# Fitting a nanobody to a Kurthia kinase, one substitution at a time

The surface this nanobody covers is mostly helical, with nonpolar side chains lying among glutamates, glutamines and lysines, and a little loop at its edges. It belongs to the bifunctional adenosylcobinamide kinase/adenosylcobinamide-phosphate guanylyltransferase of Kurthia, and the target sequence may represent just one domain. Every structure and binding effect described here comes from computation rather than experiment.

Target: MHIVIGGAFNGKKTYVKQRIKSTWFDGELPTAPQTGNVVITNLEKIVAKNLQREEQQVALEIAEQLMVLDKQCAQLILIVTDISRGIVPVDPLERQLRDTCGRLYQVLFKEAATITRVWYGIAETIKKGDGWQ

Starting nanobody: QVQLQESGGGLVQAGSSLRLACAATGSLSNILNVGWYRQAPGKQRGMVAIILKDDNAYYADSVKGRFTISRDNAKNTVYLQMNSLKPEDTATYYCHAIGTKPPGGTVPFVRYWGQGTQVTVSS

Predicted starting complex, target first:
Amino acid sequence: MHIVIGGAFNGKKTYVKQRIKSTWFDGELPTAPQTGNVVITNLEKIVAKNLQREEQQVALEIAEQLMVLDKQCAQLILIVTDISRGIVPVDPLERQLRDTCGRLYQVLFKEAATITRVWYGIAETIKKGDGWQ
Amino acid sequence: QVQLQESGGGLVQAGSSLRLACAATGSLSNILNVGWYRQAPGKQRGMVAIILKDDNAYYADSVKGRFTISRDNAKNTVYLQMNSLKPEDTATYYCHAIGTKPPGGTVPFVRYWGQGTQVTVSS
């Protein structure tokens, strides 16, 4: 399982598309078995479907499903938008979303083989391991 | 098929310890994650502890520091050591596993549940 992280509009999707041929899922998990290269984007939409539940449980259940997918896939790549910048939301649901995503990312970053940060099309390896390229 | 069998539940006083065991049998080659869930009357089933890749353990906030999950791969058994038990820990505890479905299935993974073991903590 490999993570590509950066802020919105930092070229994360383009970086991945240029390097690997893959099937893409936006804000959803696959509903059928996958054997090829898979990219998942917009994990926040997956979390948003599970608000009003216990945050740690939601985070771990999504992480479990991603670990199953990682074993099935040739390569699993997660594109993560860094949303930790700025003022803490006042809206309780927005705060819950931010907090649950934070818990999910802590698990995923620990379990990932590699982590790559992308800034304006420039990539930096944060966590080394077996590459996916 | 995978079968999960829990043991080690019972009635104990607050502050006591218990050790739950979950023995797994059947077609285990496709099992990825194992863990413990619990359900108190009138509440939704909640995660207690889970082992992900390489024995990385994760816990619900309510049990962190008191409960320890562990695995014995030679016995295909997962344990939950429960220390400093509280009346709030009273629940049915379920062993849980996730695995890949055999080829020909229409879903990416299968969840397996044990029948549950009762833990009752009296004040």
């Amino acid at each position: 399982m490999h993570i590509v992280i950066g802020g919105a509009f930092n070229g994360k999707k383009t970086y991945v598309k240029q390097r690997i041929k893959s099937t893409w899922f936006d804000g959803e998990l696959p509903t059928a078995p996958q054997t090829g290269n898979v990219v998942i984007t917009n994990l926040e939409k997956i979390v948003a479907k599970n608000l009003q539940r216990e945050e740690q449980q939601v985070a771990l259940e999504i992480a479990e499903q991603l670990m199953v997918l990682d074993k099935q896939c040739a390569q699993l790549i997660l594109i993560v938008t860094d949303i930790s910048r700025g003022i803490v939301p006042v809206d309780p649901l927005e705060r819950q979303l931010r907090d649950t995503c934070g818990r999910l990312y802590q698990v995923l970053f620990k379990e990932a083989a590699t982590i790559t940060r992308v800034w304006y099309g420039i990539a930096e390896t944060i966590k080394k391991g077996d590459g996916w390229q | 098929q995978v079968q999960l069998q829990e043991s080690g539940g019972g009635l104990v006083q607050a502050g006591s310890s218990l050790r739950l065991a979950c023995a797994a049998t059947g077609s285990l080659s496709n099992i990825l994650n194992v863990g413990w869930y619990r359900q108190a009357p009138g509440k939704q089933r909640g995660m207690v502890a889970i082992i992900l890749k390489d024995d990385n353990a994760y816990y619900a906030d309510s049990v962190k520091g008191r409960f320890t999950i562990s695995r014995d791969n030679a016995k295909n058994t997962v344990y939950l050591q429960m220390n400093s038990l509280k009346p709030e820990d009273t629940a049915t505890y379920y062993c849980h596993a996730i695995g890949t479905k055999p080829p020909g299935g229409t879903v990416p993974f299968v969840r397996y549940w044990g029948q549950g073991t009762q833990v009752t903590v009296s004040s």

Residues are numbered sequentially along each chain, without an antibody numbering scheme. Each candidate is compared with the parent sequence, the best design up to that point.

## Candidate 1: Y58V

Can a small branched side chain replace a tyrosine? Binder Y58, in CDR2, lies against target L60, V107, K110 and E111, and hydrogen-bonds to E111.

Result: Y58V is predicted to weaken binding greatly. No reliable bound arrangement emerges. Valine probably lacks the reach to span this patch, and its side chain cannot hydrogen-bond.

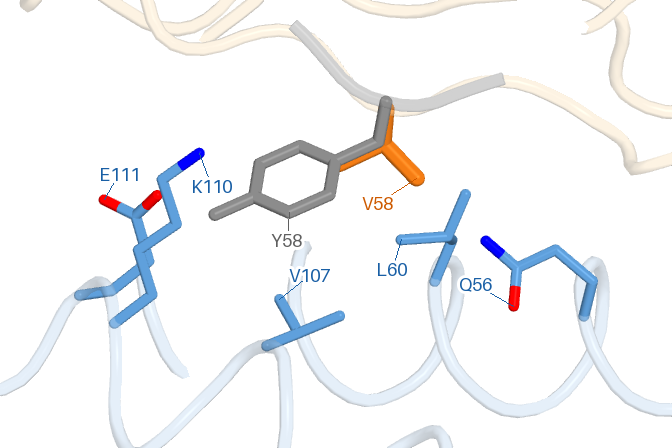
Y58V overlaid on the parent's pose near Q56, L60, V107, K110 and E111, with the old side chain gray, the new one orange and target residues blue. In every panel, a dashed line is a polar contact in that particular model; the text goes by what most predictions agree on, which may be fewer bonds.

## Candidate 2: I98F

What does an aromatic ring do in place of I98? This CDR3 isoleucine rests on target E64 and V68.

Result: The candidate is a far poorer predicted binder. Its placement on the target becomes uncertain, perhaps because the ring is too bulky for the space against the helix.

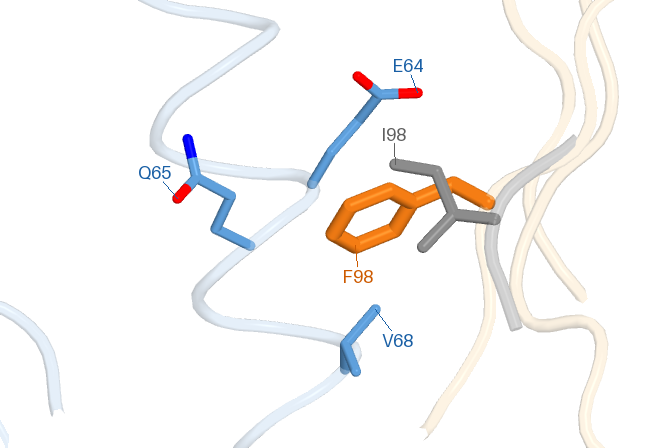
I98F overlaid on the parent's pose, beside target E64, Q65 and V68.

## Candidate 3: D55G

What happens when CDR2's D55 becomes glycine? The aspartate has no consistent contact with the target.

Result: D55G is predicted to destabilize the complex severely. It leaves no dependable binding geometry, which the contacts do not explain. Glycine may loosen the loop that positions neighboring interface residues.

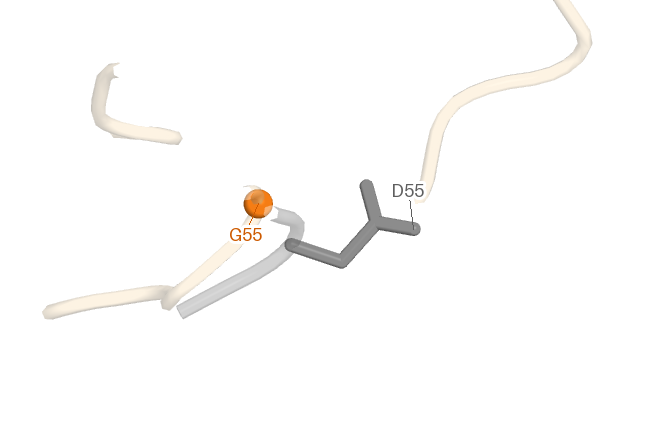
The D55G site, with no target residue near enough to draw.

## Candidate 4: Y58F

Can binder position 58 keep its ring and give up its hydroxyl? Y58 touches target L60, V107, K110 and E111, with a hydrogen bond to the last.

Result: Phenylalanine is predicted to impair binding sharply. The nanobody again has no convincing placement. Since only the hydroxyl is removed, the bond to E111 is likely important.

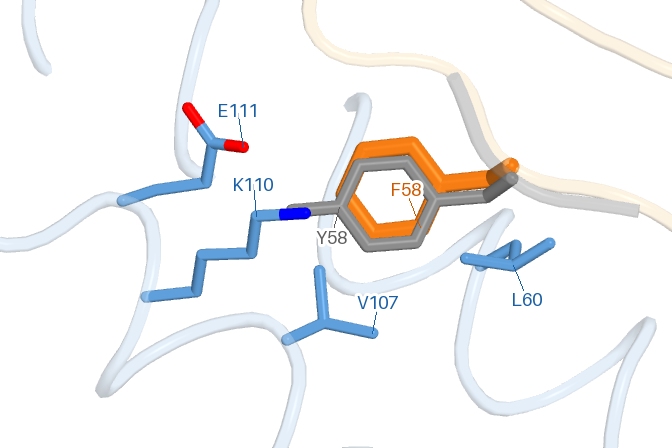
Y58F overlaid on the parent's pose, among target L60, V107, K110 and E111.

## Candidate 5: L32E

How does glutamate fare at CDR1 position 32? The parent's leucine sits against target V68 and K71.

Result: L32E is predicted to weaken binding by a wide margin. The modelled complex is too uncertain to read. Although glutamate could in principle pair with K71, burying a charge against V68 probably costs more.

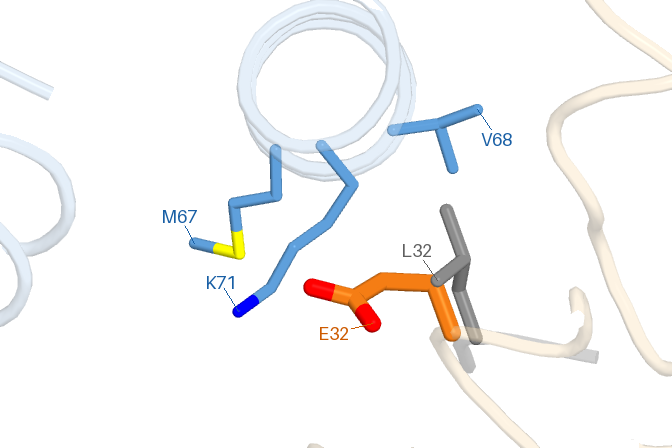
L32E beside target M67, V68 and K71.

## Candidate 6: D54S

What if CDR2's D54 becomes a small, neutral serine? The aspartate makes no lasting contact with the target.

Result: D54S is predicted to strengthen binding, and this candidate becomes the parent sequence. S54 hydrogen-bonds to target E111, plausibly because a hydroxyl can donate to a carboxylate that aspartate would repel. Elsewhere, binder T100 gains contact with target K71, while binder P108 loses target T31 and A32.

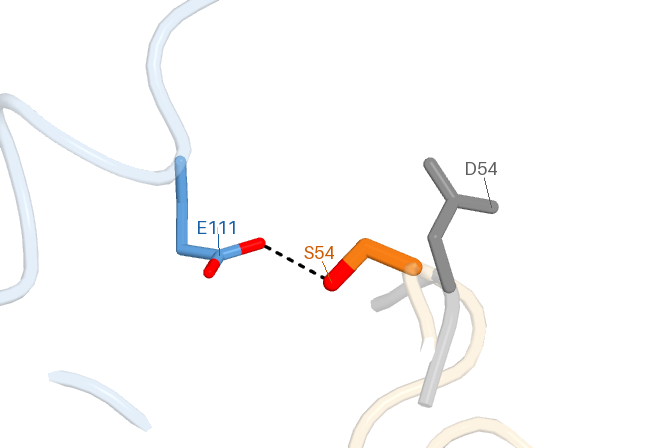
D54S beside target E111.

## Candidate 7: N56H

Can histidine do the job of N56? This CDR2 asparagine touches target K110 and E111 and hydrogen-bonds to E111.

Result: Predicted binding is essentially unchanged, so the parent keeps N56. Histidine preserves both contacts and the hydrogen bond, suggesting that either donor will serve.

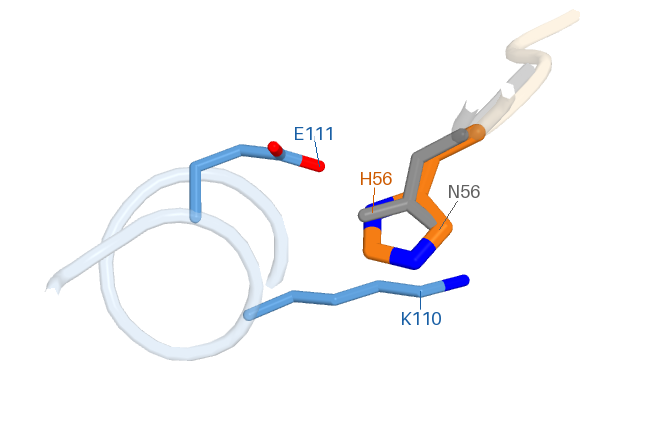
N56H beside target K110 and E111.

## Candidate 8: L52M

What does a longer, unbranched side chain do at CDR2 position 52? In the current parent, L52 contacts target M67 and E111.

Result: L52M is predicted to improve binding greatly and joins D54S in the parent sequence. Methionine touches the same two residues. Elsewhere, binder M47 gains a backbone hydrogen bond to target Q57, and binder F109 makes contact with target Q65. The flexible side chain may let the whole nanobody settle better, though the local contacts alone do not explain the gain.

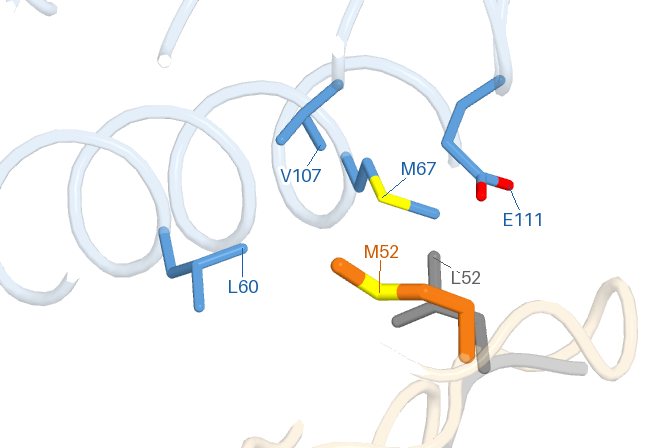
L52M among target L60, M67, V107 and E111.

## Candidate 9: Y58H

Can a smaller, polar ring stand in for binder Y58? The tyrosine still bridges target L60, V107, K110 and E111, hydrogen-bonding to E111.

Result: Y58H is a much poorer predicted binder. Histidine retains L60 and V107 but loses K110 and E111, and binder M47 parts from target Q57. Together with valine and phenylalanine, this suggests that the position needs both tyrosine's reach and its hydroxyl.

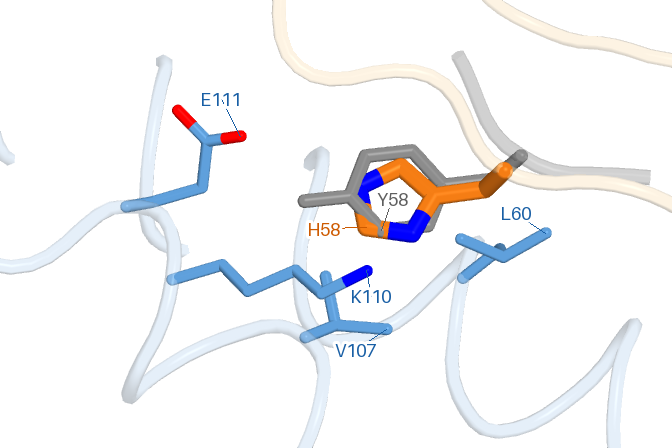
Y58H among target L60, V107, K110 and E111.

## Candidate 10: H96N

Does swapping histidine for asparagine matter at the base of CDR3? Binder H96 only grazes target E64.

Result: H96N is predicted to leave binding about the same and is not kept. N96 has no persistent target contact. Binder Y37 gains a hydrogen bond to target E61, while binder T100 loses target V68. The histidine's faint contact probably contributes little.

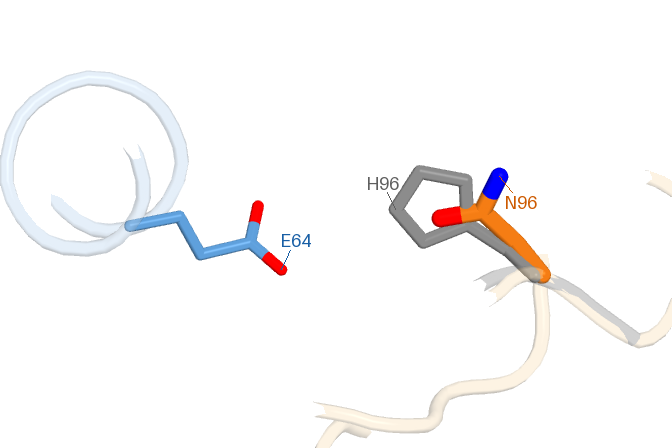
H96N near target E64.

## Candidate 11: N56D

What does a negative charge do at binder position 56? N56 lies against target K110 and E111 and hydrogen-bonds to the glutamate.

Result: N56D is predicted to destabilize the complex substantially. Aspartate forms a salt bridge with K110, but loses the hydrogen bond and puts like charges together at E111. Binder Y58 also loses target K110, and binder T100 loses target V68. Given that histidine is tolerated, a donor for E111 seems to matter more than a partner for K110.

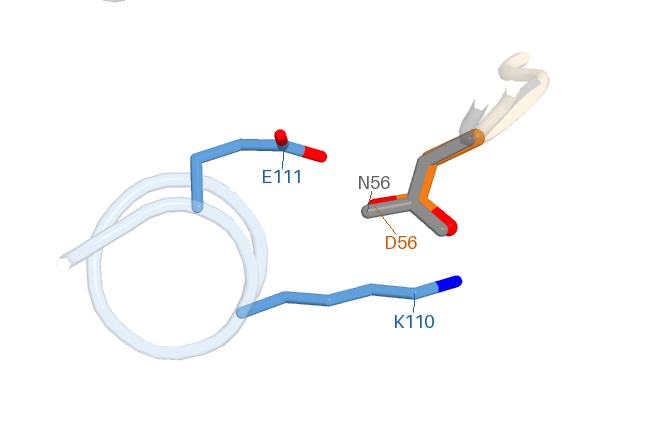
N56D beside target K110 and E111.

## Candidate 12: K101V

How does a compact nonpolar residue compare with lysine at CDR3 position 101? K101 has no regular partner on the target.

Result: K101V is a better predicted binder and is carried forward with D54S + L52M. Valine rests against target P33, likely a good nonpolar match for the proline ring. Nearby, binder T100 trades target V68 for Q72, and binder P108 loses its backbone hydrogen bond to Q72.

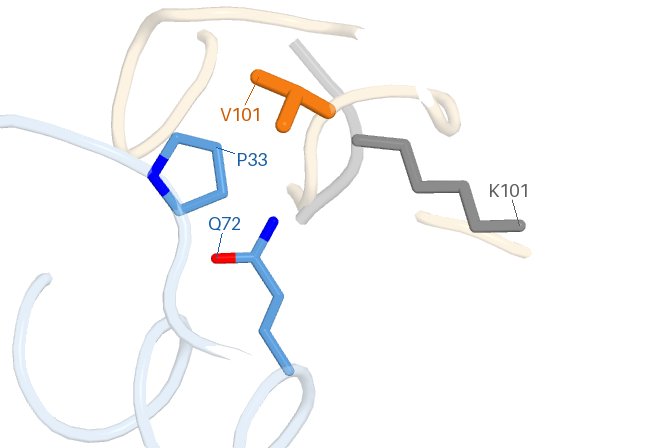
K101V near target P33 and Q72.

## Candidate 13: T106S

What follows from removing a methyl group from CDR3's T106? The threonine brushes target T31, A32 and P33.

Result: The predicted complex is about as stable as before, and T106 stays. Serine has only a faint contact with T31, so the methyl appears to add little.

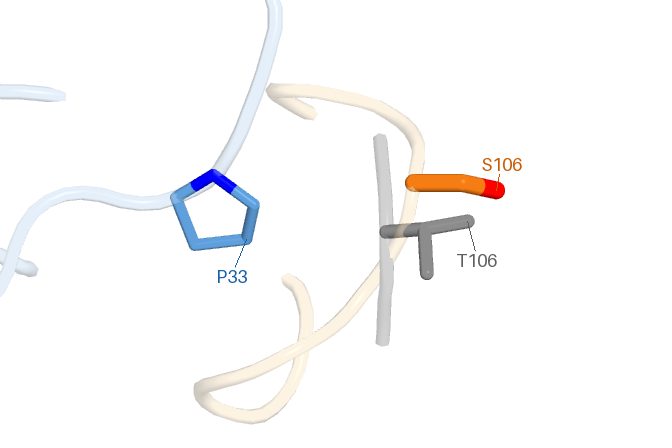
T106S near target P33.

## Candidate 14: I50P

Can proline take the place of I50? This CDR2 isoleucine contacts target L60 and E64.

Result: I50P is predicted to make little difference to binding and is not adopted. Proline keeps L60 but loses E64, hinting that the latter contact is dispensable here.

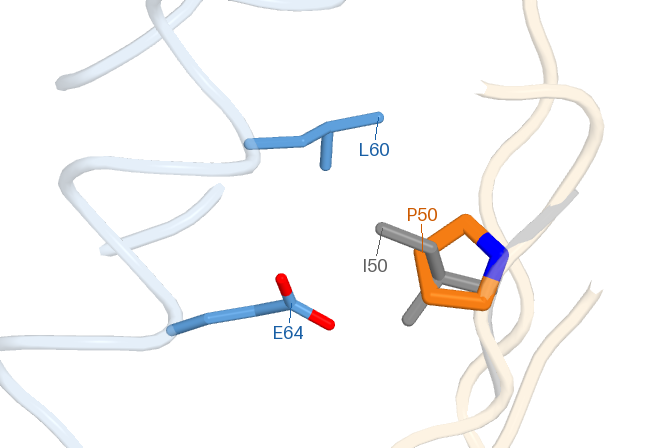
I50P beside target L60 and E64.

## Candidate 15: I50F

How does a larger side chain fare at the same position? The parent's I50 again starts against target L60 and E64.

Result: I50F is predicted to impair binding, so isoleucine remains. Phenylalanine touches both residues, and the contacts give no clear cause. With proline tolerated, excess bulk is a reasonable guess.

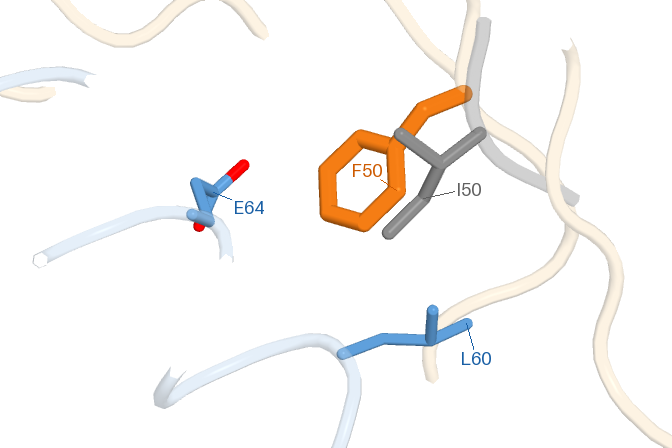
I50F beside target L60 and E64.

## The final design: L52M + D54S + K101V

The best design overall carries these three substitutions. It is a far better predicted binder than the starting nanobody, and its interface is modelled with confidence.

Final nanobody: QVQLQESGGGLVQAGSSLRLACAATGSLSNILNVGWYRQAPGKQRGMVAIIMKSDNAYYADSVKGRFTISRDNAKNTVYLQMNSLKPEDTATYYCHAIGTVPPGGTVPFVRYWGQGTQVTVSS

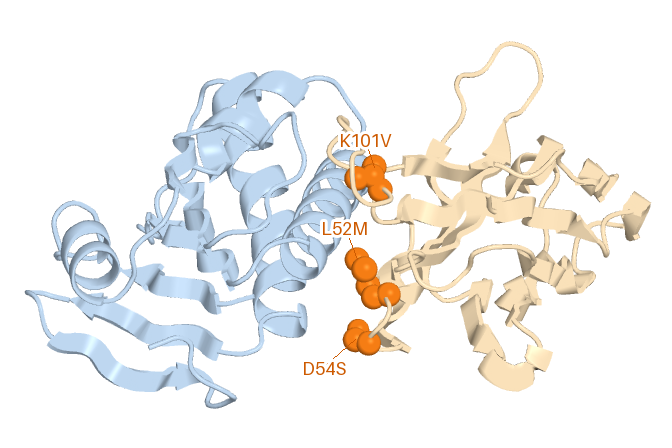
The final complex, with the target pale blue, the binder pale orange and side chains that differ from the start as orange spheres.

## What this target wants from a binder

The predictions favor hydrogen-bond donors around target E111: serine at binder position 54, asparagine or histidine at 56, and tyrosine at 58, whose ring also covers target L60 and V107. Methionine is preferred to leucine at neighboring position 52.

They also favor moderately sized nonpolar side chains: binder L32 and I98 against target V68, isoleucine or proline at 50 against target L60, and V101 against target P33. Binder M47 and F109 add packing, and salt bridges join binder D61 to target R103 and binder R111 to target E64, though none of these positions is varied here.

The computed outcomes argue against acidic residues at binder positions 32, 54 and 56, phenylalanine at 50 or 98, and valine, phenylalanine or histidine at 58. They also discourage glycine at 55, a position that seems to matter even without steady contact with the target.